The starting design is a 78-residue helical minibinder that lays its first two helices against a largely helical target, a beta-lactamase from Campylobacter. Nothing here has been made or tested, so structures and binding outcomes alike are computed.

The target sequence: MKKVILILFCILFSWGKNLDTTKLENECALNNVESCTDLIYIYLDRNERDKMSAMANKACELGSPHSCLFLGNIYLQKDTLAQEKEEGLRLYNKACELKNAFACYTLALIYETGDAGVLQDKNRAKNYCKKACELDLEEACSMLKNF

The starting binder: NELPISKLKQAYQFLTKAQSKREKIAIVGSFLGFFGHNEKVRKALRKLFKFVSDSDDDDDDEIEELFAELFEEVAEEE

The predicted pose of the binder on its target:
Amino acid sequence: MKKVILILFCILFSWGKNLDTTKLENECALNNVESCTDLIYIYLDRNERDKMSAMANKACELGSPHSCLFLGNIYLQKDTLAQEKEEGLRLYNKACELKNAFACYTLALIYETGDAGVLQDKNRAKNYCKKACELDLEEACSMLKNF
Amino acid sequence: NELPISKLKQAYQFLTKAQSKREKIAIVGSFLGFFGHNEKVRKALRKLFKFVSDSDDDDDDEIEELFAELFEEVAEEE
């Protein structure tokens, strides 16, 4: 009961709506990657999708693997177009190349099952799974045993 | 101080909209990458990652209880 009340309070509280973003925006304009990534959450909470996407793309181009992965998740939703799915996969690949173990693991899952508009490719799945395991993701190491 | 809670709130909202196990895994993995600099939030999301990886069930009550524990852990970091 207390736990449910805490969840409801956190869900109903619109934290980002009242936050002054001027400092973070100035820092992101100076290529501070962490400020750019913080703005992603704030703009998402405000439902400012265009600003959120712009910050995610900038942070990704500045070398943030988690920003690449986040933007890729948006493009890889089930209802997106094939061209959007291709862009999402490109972003996942970039995140994996930037040493994000979860991006590598997600690519392994996608190719293992043929999800997200790709054909199943167990050789690629195994290679991505190995990369994620080498980056210390326990779940990927366990999955690798099944290849 | 309030940013870690907002980030976990966003993860919850994305997770409840996900329609497949692989989408849930990708969402949690994305937010784990985002929270790499906050150890408490990262540990909380690691627990969530194991849960969604092991479960095929859409039992929202279990997900809500796990998130309640995660929110409490993050809120206590102050």

On the binder's helix 1, Lys7 and Lys9 form salt bridges with the target's Asp38 and Asp45, while the start of the helix leans on target Trp15. Helix 2 runs from a salt bridge with target Asp115 to a greasy surface around target Tyr41 and Phe70. Helix 3 reaches the target's Phe102, Tyr105 and Glu139, and helix 4 rests near its N-terminus.

Is I25W a favourable edit for binding? No, it is predicted to be unfavourable. Ile25, on the binder's helix 2, nestles against the target's Tyr105 and Leu109. With tryptophan there, the binder has no reliable pose, which suggests that the large ring overfills a space suited to isoleucine. The start remains the running best.

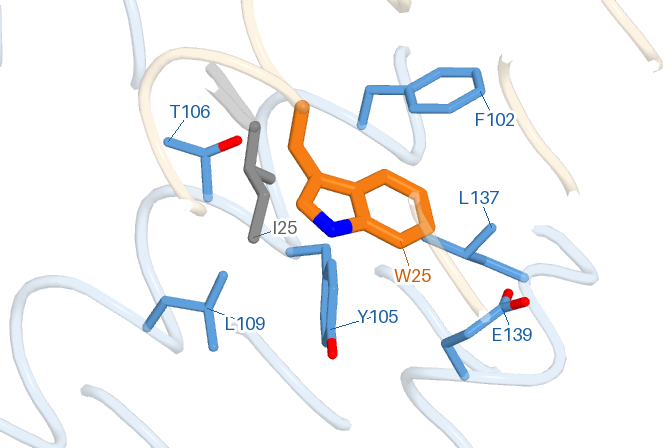
I25W near target Tyr105, Thr106 and Leu109, with the old side chain in gray, the new one in orange and target residues in blue. These views use one predicted model apiece and draw its polar contacts as dashes; the text counts only contacts that most of the models share.

Is the E23W variant worse at binding than the running best? Yes, it is computed to be worse, and it is dropped. The binder's Glu23, on helix 2, only grazes target Gln77 and Lys78, and the variant cannot be placed with confidence. Losing a negative charge near a lysine may matter, but such faint contacts explain little.

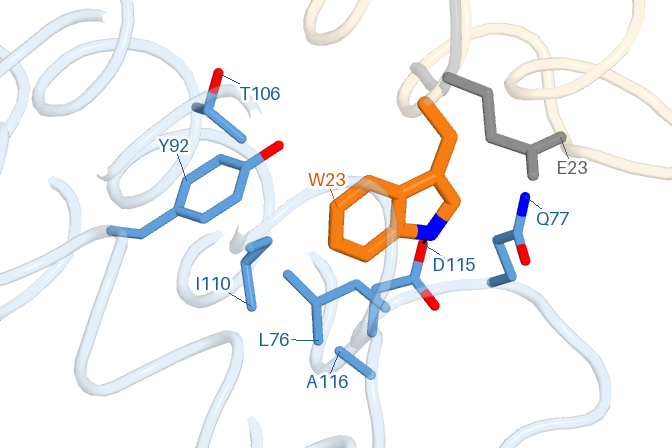
E23W with target Leu76, Gln77, Tyr92 and Asp115.

Does Q19M help or harm binding? It harms predicted binding badly and is discarded. Gln19 sits in the loop after the binder's helix 1, just brushing target Lys78. Methionine replaces its polar amide with a greasy chain, and no convincing pose remains. The old contact does not account for so large a loss.

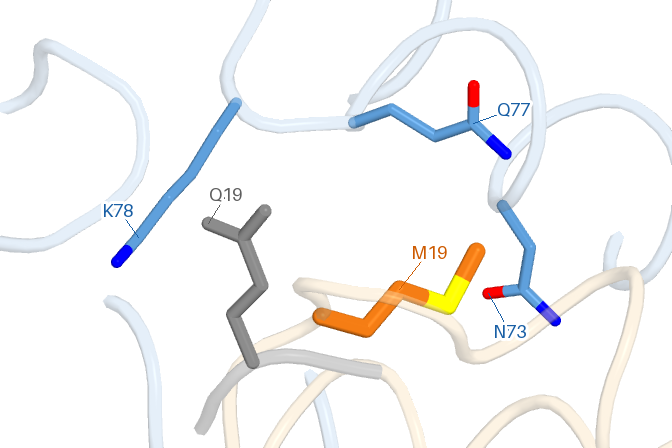
Q19M beside target Asn73, Gln77 and Lys78.

Are K9Q and Q19M favourable together? No, the prediction is strongly unfavourable, and neither is kept. On helix 1, binder Lys9 pairs with target Asp45, hydrogen bonds to the backbone of target Phe13 and touches target Cys10. Glutamine cannot make a salt bridge, and the variant's placement is uncertain. Since Q19M is very damaging alone, though, the cost of K9Q is unknown.

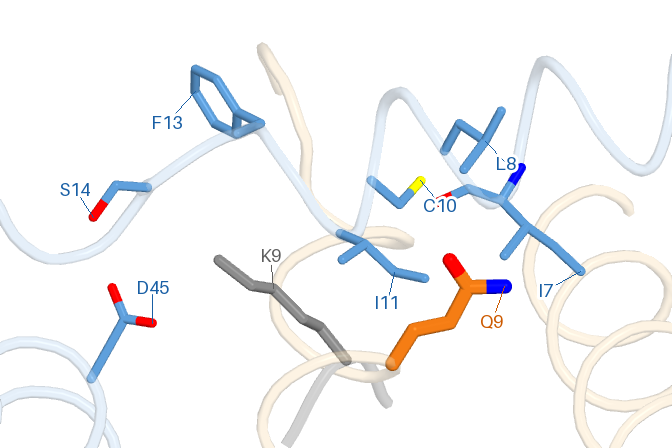
K9Q among target Cys10, Phe13 and Asp45, with the variant laid onto the earlier pose.

Does the E72G variant bind less well than the running best? No, they are predicted to be comparable. Glycine gives up the contact between binder Glu72, on helix 4, and target Leu6, while binder Glu23 gains a hydrogen bond to the backbone of target Lys78. The Leu6 contact looks dispensable, but with no overall gain the start stays.

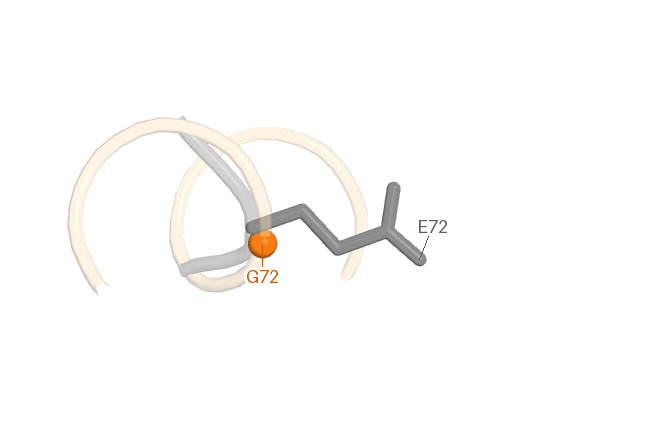
E72G, with the old binder laid onto the new pose and no target residue close enough to draw.

Do R22L and S30E help or harm? They do great harm to modelled binding and are set aside. On the binder's helix 2, Arg22 forms the salt bridge with target Asp115, and Ser30 touches target Leu69 and hydrogen bonds to target Asn73. The variant finds no dependable pose. Either removing the salt bridge or pushing a charge into the interface could be responsible.

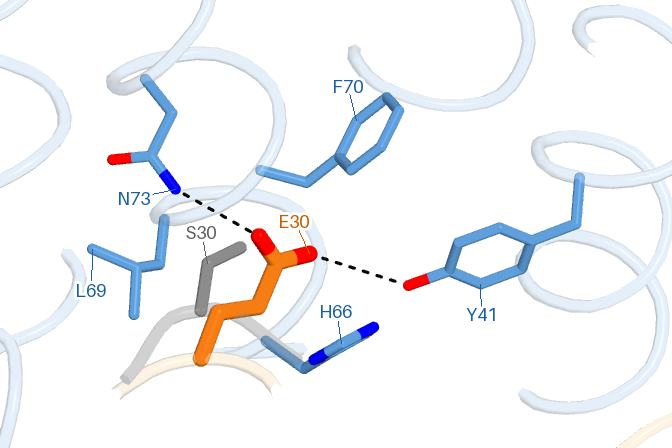
S30E with target His66, Leu69, Phe70 and Asn73.

Would K50L be a favourable change? No, predicted binding is far worse, so the lysine stays. The binder's Lys50, on helix 3, makes only glancing contact with target Glu139, yet leucine leaves the pose unresolved. Target Glu138 is also nearby, so attraction to this acidic patch may matter more than direct contact suggests.

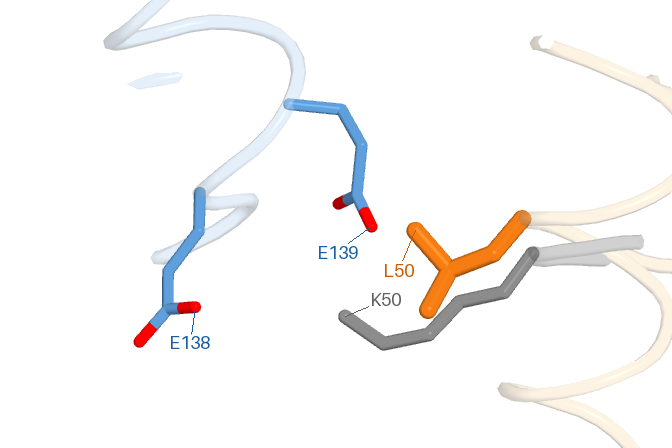
K50L near target Glu138 and Glu139.

Is a variant with Q10L and A26L worse than the running best? Yes, it is predicted to be much worse, and both edits go. Binder Gln10, on helix 1, lies against target Tyr41 and Leu44 and hydrogen bonds to target Asp45. On helix 2, the backbone of binder Ala26 hydrogen bonds to target Asn73. The variant has no trustworthy pose. Leucine might crowd the close approach at position 26, but the edits cannot be separated here.

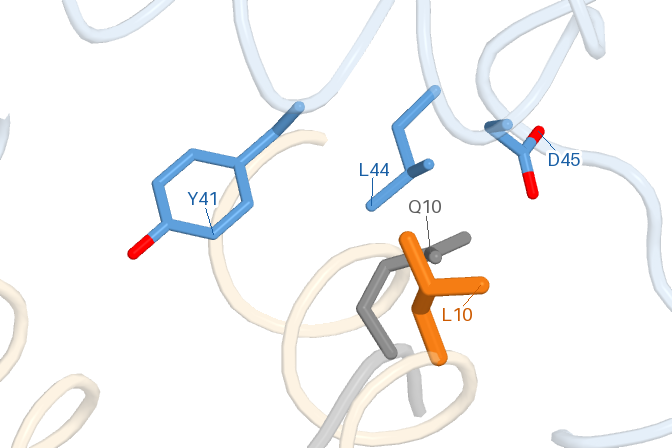
Q10L by target Tyr41, Leu44 and Asp45, with the variant laid onto the earlier pose.

Put plainly, does L32I help or harm? It helps predicted binding, and this variant becomes the running best. Position 32 on the binder's helix 2 rests against target Phe102 both before and after. Isoleucine branches closer to the backbone and may fit the ring better, though the unchanged contact gives no clear explanation.

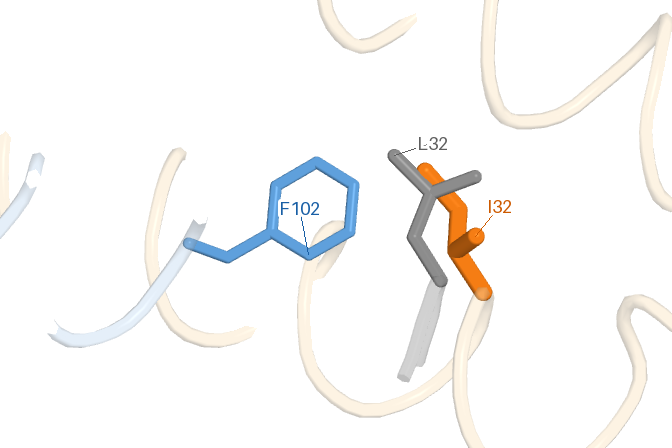
L32I next to target Phe102.

With L32I in place, is Q10I favourable? It is predicted to be neutral and is not adopted. This helix 1 position keeps its contact with target Leu44 and trades a hydrogen bond to target Asp45 for packing against target Tyr41. The exchange seems even, so position 10 can apparently accept a hydrophobic side chain.

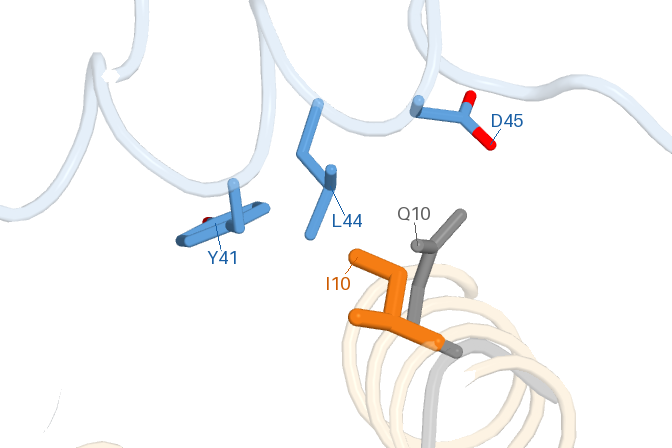
Q10I with target Tyr41, Leu44 and Asp45.

Is the E72M variant a weaker binder than the running best? No, their computed binding is similar, and glutamate stays. In the running best, binder Glu72 has no lasting contact with the target, and methionine finds none either. As with glycine, this spot on helix 4 seems to matter little.

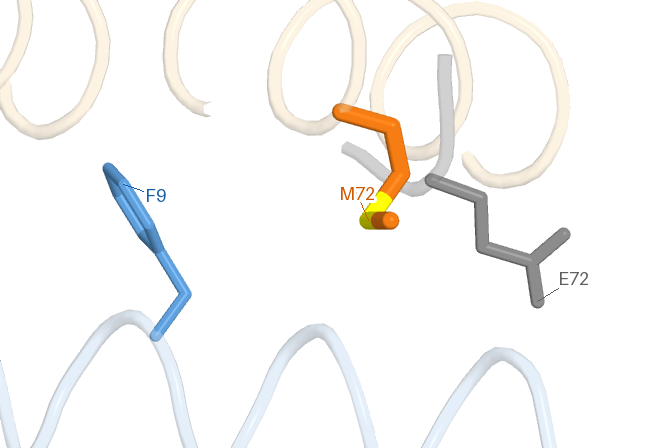
E72M with target Phe9.

Do S6I and T16N, both on helix 1, help or harm? They are predicted to help, and both join L32I in the running best. Binder Ser6 hydrogen bonds to target Asp45, whereas Ile6 packs against the target's Trp15, Tyr41 and Asp45. Position 16 makes no persistent contact either way. Covering the aromatic rings is the likelier source of the gain, but no variant isolates it.

Other contacts shift too. Binder Glu2 reaches target Leu19, and binder Lys9 gains packing and a backbone hydrogen bond at target Ile11. Binder Gln10 loses its hydrogen bond to target Asp45, while binder Tyr12 and Phe71 let go of target Leu6 and Phe9, respectively.

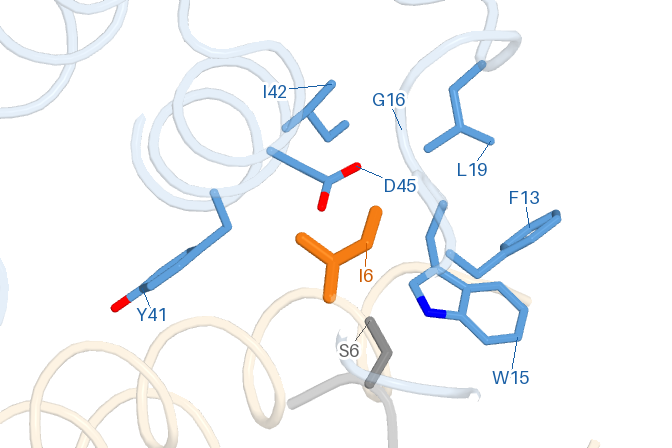
S6I among target Trp15, Tyr41, Ile42 and Asp45.

Is D61K good for binding? The prediction is neutral, so it is left out. Neither aspartate nor lysine holds on to the target from this helix 4 position, which may be why reversing the charge is tolerated. The binder's Gln13, Phe14 and Ala26 lose contacts with target Ile11, Ile74 and Thr106, respectively, at no evident cost.

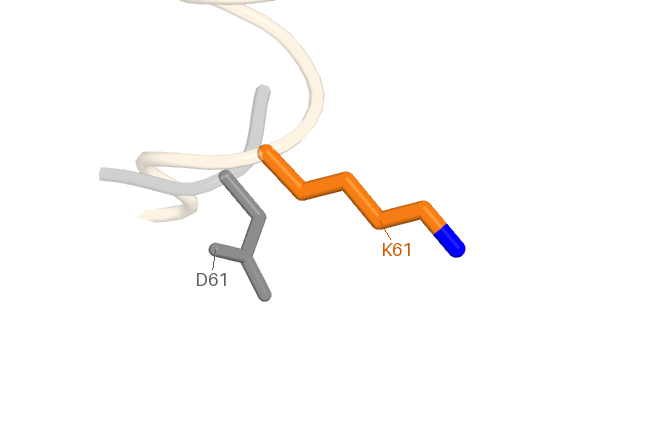
D61K, with no target residue near enough to show.

Is a variant with F14L and S30N worse than the running best? No, modelled binding is comparable, and the running best stands. On helix 1, binder Leu14 keeps phenylalanine's contact with target Phe70 but loses target Leu44 and Ile74. On helix 2, binder Asn30 stays against target Leu69, leaves target Phe70, and hydrogen bonds to target His66 instead of Asn73. Binder Gln10 regains its bond to target Asp45, and binder Phe71 slips off target Ile11. Gains and losses may cancel.

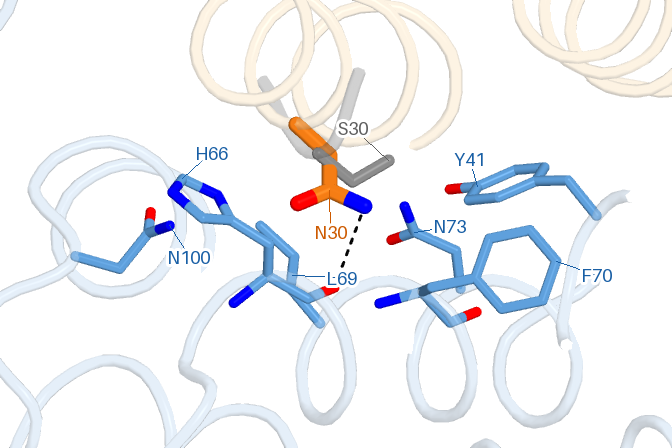
S30N near target His66, Leu69, Phe70 and Asn73.

Does F49Y help or hurt? It improves predicted binding and is carried forward. On the binder's helix 3, either ring lies against the target's Phe102, Tyr105, Leu137 and Glu139. A hydroxyl may suit the polar edge of this patch, but no new hydrogen bond appears. Elsewhere, binder Ala26 loses target Thr106 and binder Phe71 loses target Ile11, so the contacts leave the gain unexplained.

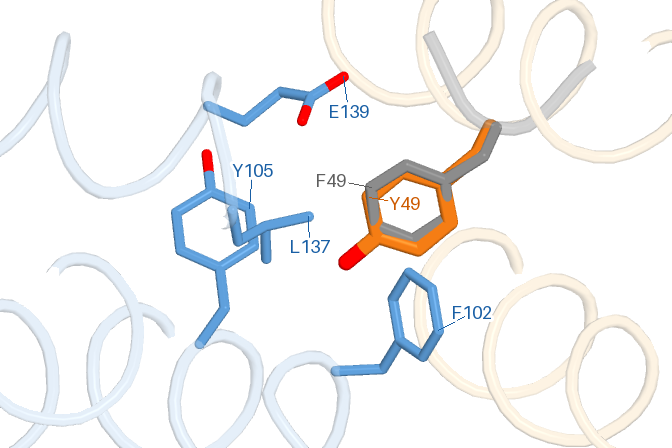
F49Y against target Phe102, Tyr105, Leu137 and Glu139.

Is F34A a favourable edit? Yes, it is predicted to be favourable, and it is kept. At the end of helix 2, binder Phe34 touches target Thr37, Tyr41 and His66, while alanine retains only Tyr41. The binder's Arg22 moves from target Thr106 to Leu109, its Ala26 regains target Thr106, and its Arg46 meets target Phe102. Binder Gln10 leaves target Tyr41, and binder Lys17 is no longer close to the like-charged target Arg49. Removing the ring perhaps lets the whole binder settle more comfortably.

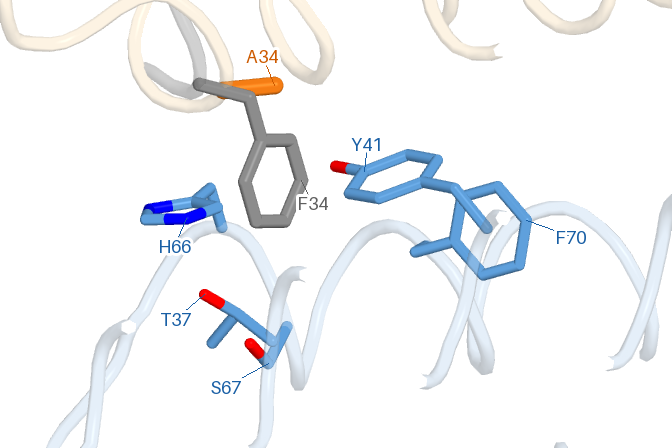
F34A with target Thr37, Tyr41, His66 and Phe70.

The overall best design combines S6I, T16N, L32I, F34A and F49Y. It is predicted to bind far better than the start, with a confidently modelled interface.

Its sequence: NELPIIKLKQAYQFLNKAQSKREKIAIVGSFIGAFGHNEKVRKALRKLYKFVSDSDDDDDDEIEELFAELFEEVAEEE

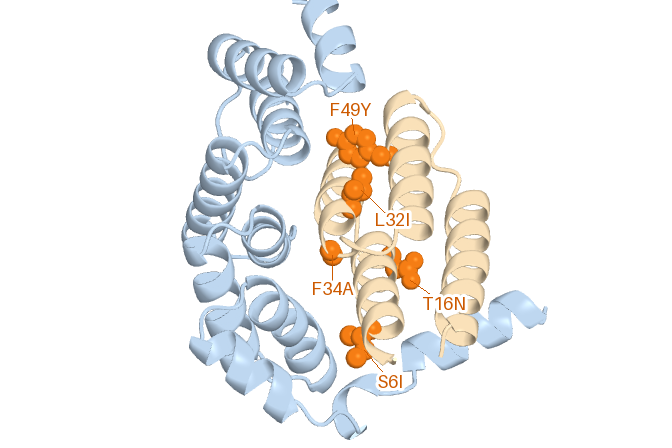
The whole final complex, with the target in pale blue, the binder in pale orange and side chains that differ from the start as orange spheres.

For this target, the predictions favour hydrophobic packing bordered by complementary charges. On binder helix 1, that means isoleucine at 6 (tried only alongside T16N) against target Trp15 and Tyr41, with lysines at 7 and 9 for target Asp38 and Asp45. On helix 2, they favour isoleucines at 25 and 32 for target Tyr105, Leu109 and Phe102, a neutral hydrogen bonder at 30, a small residue at 34, and Arg22 facing target Asp115. Helix 3 does best with tyrosine at 49, flanked by Arg46 and Lys50 for target Glu139 and Glu138.

The predictions argue against tryptophan at binder positions 23 or 25, methionine at 19 and leucine at 50, even where the original contact looks slight. They also disfavour R22L with S30E, and Q10L with A26L, though only as pairs. The edits at 61 and 72 make little computed difference, so the first three helices look like the better place to work.